# Substitutions in a minibinder against a Vibrio DUF3024 domain-containing protein

The target was a DUF3024 domain-containing protein from Vibrio.

Target sequence: MGLVSLLQKQIESRARAICEQRNRSLPAELGKATYEVTDNGVLFIKQHFLLDSTHCDYMLPVAKVQWDDERSAWLLSMPDESKEERWLPYPYLAQSHDLTAIMREVDKDPKSVFWDD

Starting binder: QPVFDAEEFYRAVRDGDRRALLRLYHEALRAPPIVIFDGLAYSRREMRRLFAKELLAVIKAQQ

Structure prediction before any mutation:
Amino acid sequence: MGLVSLLQKQIESRARAICEQRNRSLPAELGKATYEVTDNGVLFIKQHFLLDSTHCDYMLPVAKVQWDDERSAWLLSMPDESKEERWLPYPYLAQSHDLTAIMREVDKDPKSVFWDD
Amino acid sequence: QPVFDAEEFYRAVRDGDRRALLRLYHEALRAPPIVIFDGLAYSRREMRRLFAKELLAVIKAQQ
Repeated sequence: MGLVSLLQKQIESRARAICEQRNRSLPAELGKATYEVTDNGVLFIKQHFLLDSTHCDYMLPVAKVQWDDERSAWLLSMPDESKEERWLPYPYLAQSHDLTAIMREVDKDPKSVFWDD
Repeated sequence: QPVFDAEEFYRAVRDGDRRALLRLYHEALRAPPIVIFDGLAYSRREMRRLFAKELLAVIKAQQ
């Protein structure tokens, strides 16, 4: 319990930093980067608002980072554009023991598959 | 197959029409997986990327 809670705080801190940096450097018209902490990781999301709306009108899934106990590794997934709510392994770094490597891949998006900007 | 108006897009790029590009971008966010643009089939992801790229370029040019 305590160890899982410490990992969740670490994950949240890194996800927040990624999202804050993107939101500072990109115009709001391209959406707002955000995240949801999950039981075993984090879900990265882009929130979009209509011009005259104060509510998020559309949430675009971006990336999913999950701890896998059997593999003792972090799994990185990308959305399946052909099927809603389906996730595919990110083929260029589908898993790693190193959370920093996973988060850097989401942040830098070198294959341009997560953020579409 | 849903269709995006390619002439509207080309005019919006030519004229720096930020509102039109934003509307196209938002339509691409909610599009079916495959759409028609300029008579050809594209993924909605390809359309999102195209519209986002041109929207960003217009925003930067008008700053």

All structures and effects described here were predicted by a model, and none was tested experimentally.

## Helix 2 and position 48

The first mutant, L22P, replaced a leucine in the binder's helix 2 that packed against the target's Glu29 and Leu51. It was predicted to bind far less readily than the parent, the best design so far. No reliable bound arrangement emerged, probably because proline, lacking a backbone amide hydrogen, disrupted the helix.

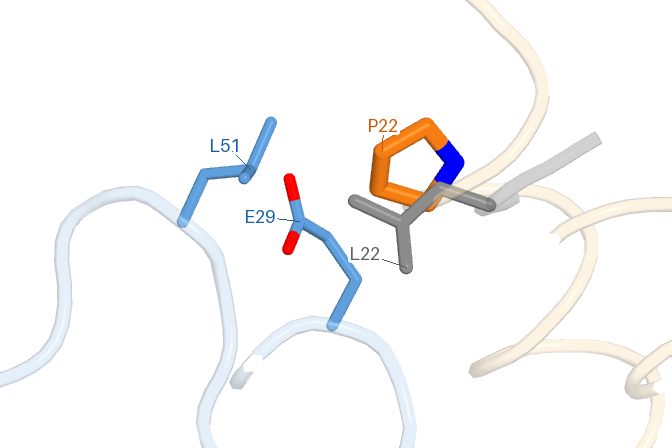
L22P laid onto the parent's pose near target Glu29 and Leu51, with the old side chain gray, the new one orange and target residues blue. Dashes in these pictures mark polar contacts in a single prediction; only those that persist from model to model count as bonds in the text.

Y25V removed a helix 2 tyrosine that packed against and hydrogen-bonded to the target's His48 and Leu30, the latter through its backbone. The substitution undermined the modelled interaction. Val25 kept no stable hold on the target, presumably lacking both the reach and the hydroxyl.

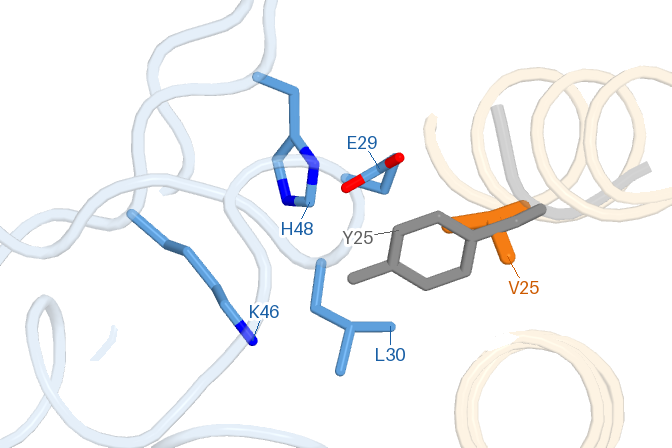
Y25V with target Glu29, Leu30, Lys46 and His48.

R48H changed a helix 3 arginine that lay against the target's Leu60 and formed salt bridges with its Glu81 and Asp116. This mutant was expected to bind far worse, and the model could not place it with confidence. Histidine, shorter and mostly uncharged, was probably a poor partner for these acidic residues.

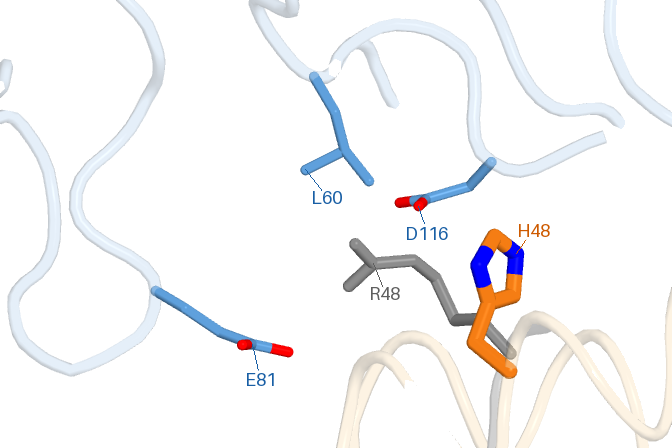
R48H with target Leu60, Glu81 and Asp116.

H26R exchanged a helix 2 histidine that rested on the target's Leu50. Taken on its own, it appeared neutral for predicted binding. Arg26 still touched Leu50, suggesting that either side chain could supply this packing. The starting design remained the parent.

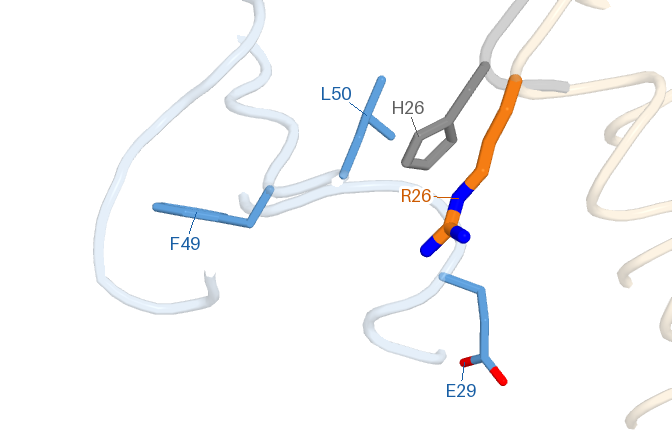
H26R with target Glu29, Phe49 and Leu50.

The next mutant combined L22P and R48F, replacing the leucine against target Glu29 and Leu51 and the arginine bridging target Glu81 and Asp116. The outcome was a steep decline in predicted binding, with no dependable pose. Phenylalanine cannot form salt bridges, but L22P had been similarly damaging alone, so the share due to R48F was unknown.

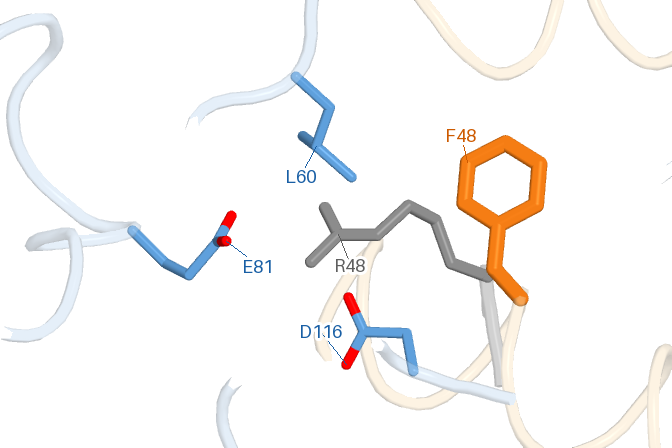
R48F laid onto the parent's pose near target Leu60, Glu81 and Asp116.

## The loop between the helices

P33W replaced a binder loop proline that touched the target's Ser82. Predicted binding went up, and this mutant became the parent. Trp33 covered target Glu81 as well as Ser82, so its broad ring probably added useful packing. Other contacts shifted too: binder Tyr25 traded its hydrogen bond with target His48 for one with the Asp116 backbone, and binder His26 gained packing and a hydrogen bond with target Tyr58.

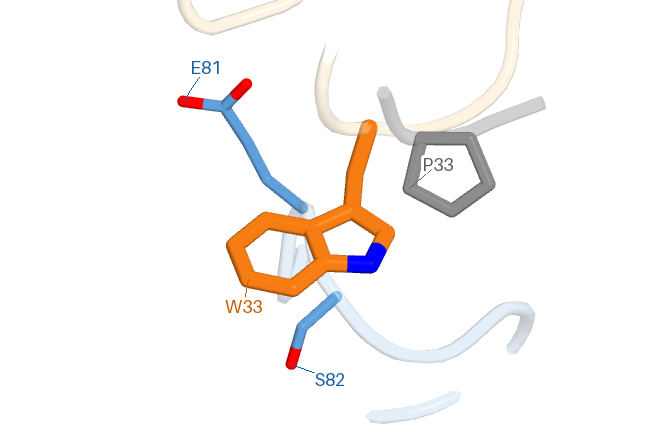
P33W with target Glu81 and Ser82.

## The helical face

L55M altered a helix 3 leucine that only grazed the target's Glu29 and Leu30. The binder was now predicted to bind far less readily. Met55 packed against both residues, but binder Tyr25 lost its bond to target Asp116, and binder His26 its packing on target Tyr58. The longer side chain may have gained local contact by nudging the rest of the interface out of position.

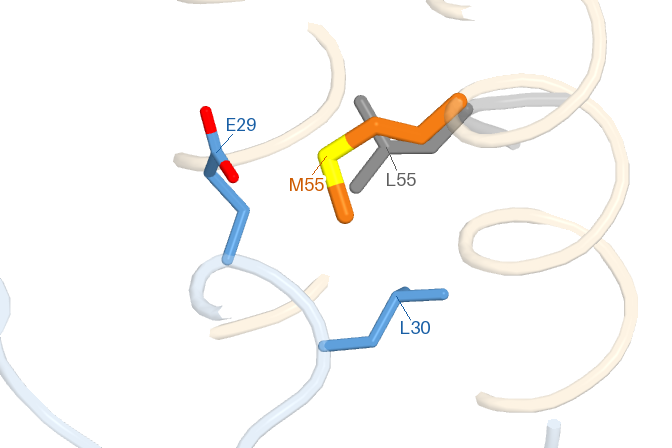
L55M with target Glu29 and Leu30.

I59R replaced a helix 3 isoleucine lying against the target's Pro27 and Glu29. It severely weakened the modelled interaction. Arg59 touched only Pro27 and formed no salt bridge with Glu29, while binder His26 left target Tyr58. A compact hydrophobic residue apparently suited this spot better, despite the nearby negative charge.

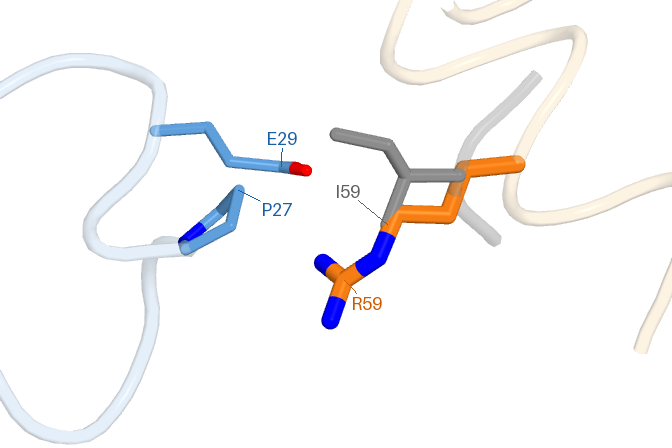
I59R with target Pro27 and Glu29.

R30K shortened a helix 2 arginine that packed on the target's Tyr58. This mutant was expected to bind worse. Lys30 kept the charge and the contact, but binder His26 lost its packing on target Leu50 and Tyr58. Arginine's flat guanidinium group may have supported this cluster better than lysine's amine.

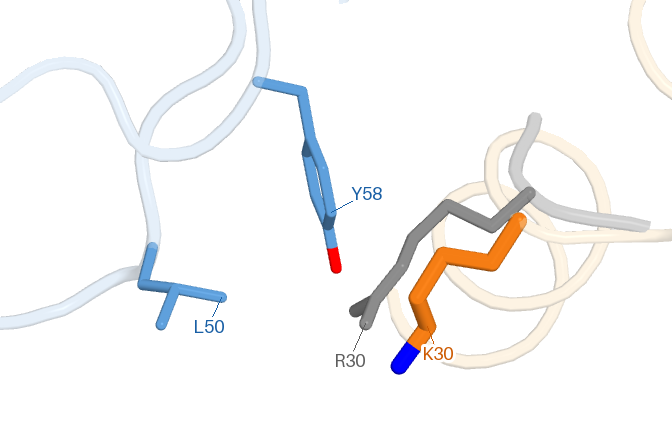
R30K with target Leu50 and Tyr58.

L22F and K60R came together, replacing the leucine against target Glu29 and a helix 3 lysine with no lasting target contact. The pair appeared to favor binding in the model and was carried into the new parent. Phe22 reached target Leu50 as well as Glu29, Arg60 hydrogen-bonded to the backbone of target Ser25, and binder His26 gained packing on target His48. Either the larger ring or the new hydrogen bond could have helped, and neither was tested alone.

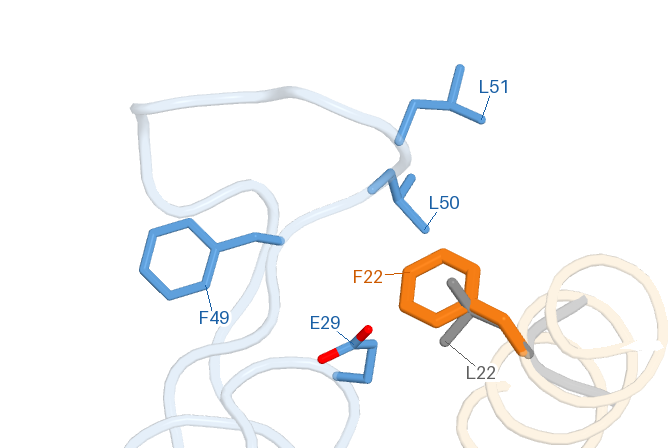
L22F with target Glu29, Phe49, Leu50 and Leu51.

A52V enlarged a helix 3 alanine that sat against the target's Asp117. The result was a decline in predicted binding. Val52 instead contacted target Leu30 and Asp116, while binder Tyr25 lost its packing on target Leu30 and His48. The branched side chain probably crowded the tyrosine out of place.

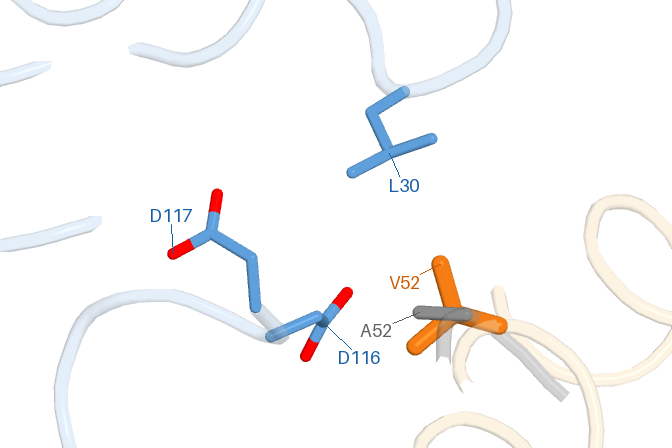
A52V with target Leu30, Asp116 and Asp117.

F22L and R48L together removed the ring against target Glu29 and Leu50 and the arginine paired with target Asp116. Predicted binding fell sharply. Leu22 retained only Glu29, and Leu48 scarcely reached Asp116. Losing the salt bridge was a plausible cause, consistent with R48H, but the two effects could not be separated.

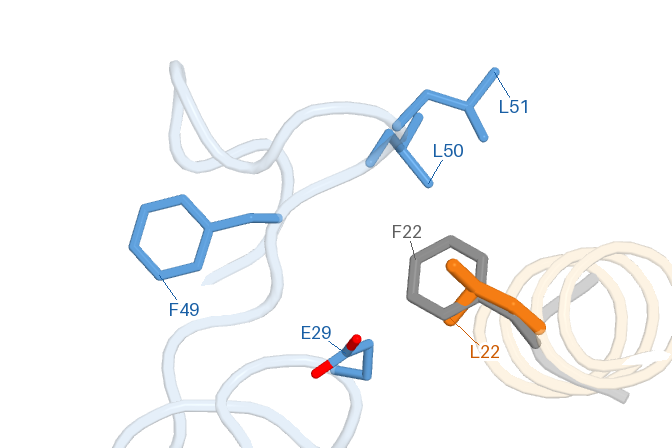
F22L with target Glu29, Phe49, Leu50 and Leu51.

L55M was tried again, now in the parent carrying Phe22 and Arg60, where Leu55 still just brushed target Glu29 and Leu30. The mutant was predicted to bind less readily, though the drop was smaller than before. Met55 again packed on both, and again the Tyr25 bond to target Asp116 and the His26 packing on target Tyr58 disappeared. The repetition supported the idea that methionine displaced other contacts.

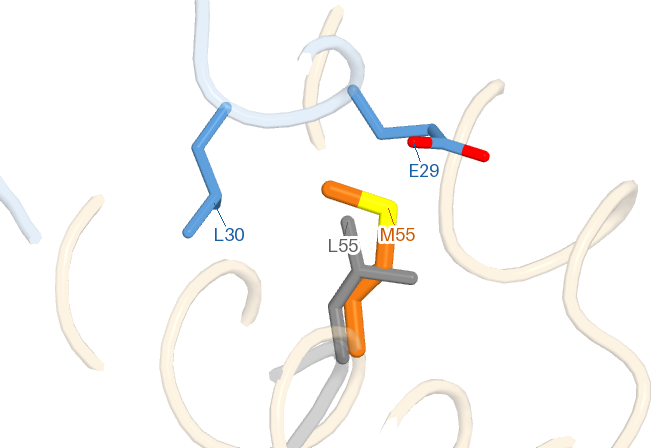
L55M with target Glu29 and Leu30.

I59L swapped the isoleucine against target Pro27 and Glu29 for its isomer. The modelled interaction was essentially undisturbed, and the parent was kept. Leu59 made the same contacts, suggesting that size and hydrophobicity mattered more than the position of the branch.

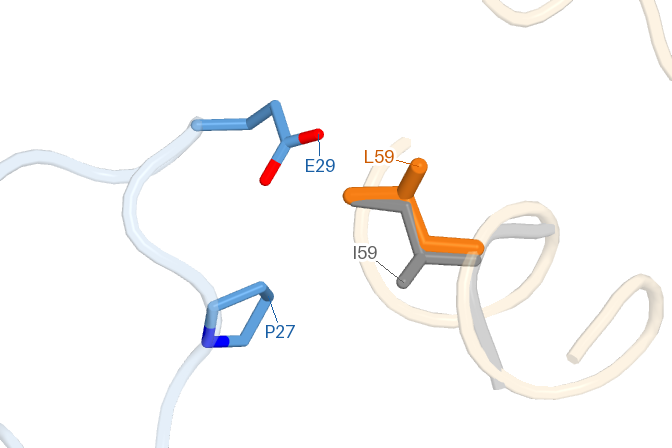
I59L with target Pro27 and Glu29.

## The binder's loop positions

W33Y changed the tryptophan covering target Glu81 and Ser82. This mutant was expected to bind about as well as the parent, which kept Trp33. Tyr33 packed on the same residues, so a smaller aromatic ring seemed sufficient.

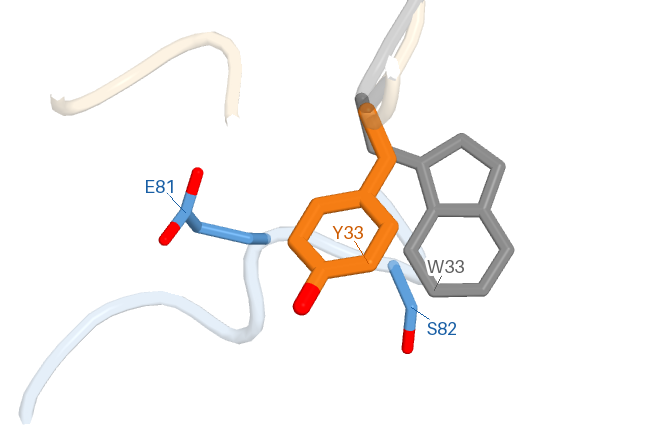
W33Y with target Glu81 and Ser82.

P2K replaced a proline near the binder's amino terminus that had no persistent contact with the target. On its own, it appeared to favor predicted binding, and the mutant became the parent. Lys2 made no steady contact either, and binder Arg44 lost a salt bridge with target Glu84, so the contacts did not explain the gain.

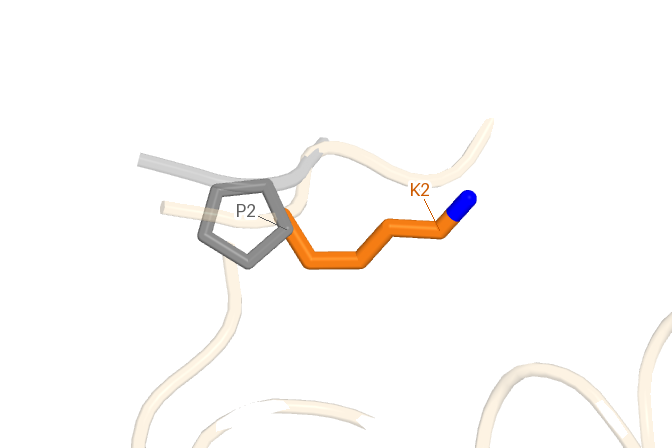
P2K, with no target residue close enough to be drawn.

## The interface as a whole

The best design carried P2K, L22F, P33W and K60R. Its interface was modelled with confidence, and it was predicted to bind far better than the starting binder.

Final binder: QKVFDAEEFYRAVRDGDRRALFRLYHEALRAPWIVIFDGLAYSRREMRRLFAKELLAVIRAQQ

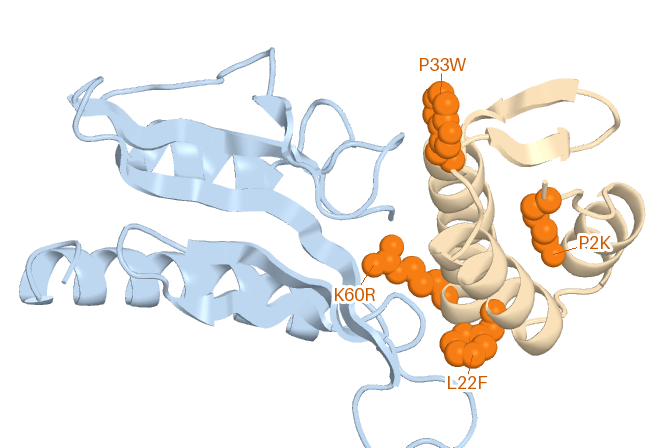
The whole final complex, with the target pale blue, the binder pale orange and side chains that differ from the start as orange spheres.

On helix 2, the predictions favored Tyr25, whose ring packed on target Leu30 and His48 and which finally hydrogen-bonded to target Lys46 and Asp116. They preferred arginine to lysine at position 30, against target Tyr58, while position 26 accepted histidine or arginine in the starting design. In the loop, they favored an aromatic residue at position 33 over target Glu81 and Ser82.

On helix 3, they favored Arg48 opposite target Asp116, a small Ala52, leucine at position 55, and isoleucine or leucine at position 59 against target Pro27 and Glu29. Phe22 and Arg60 were supported only as a pair, and Lys2 without a clear reason. The predictions argued against proline at position 22, a short side chain at 25, losing the charge at 48, adding one at 59, and larger or longer residues at 52 and 55, where new local contacts came at the expense of others.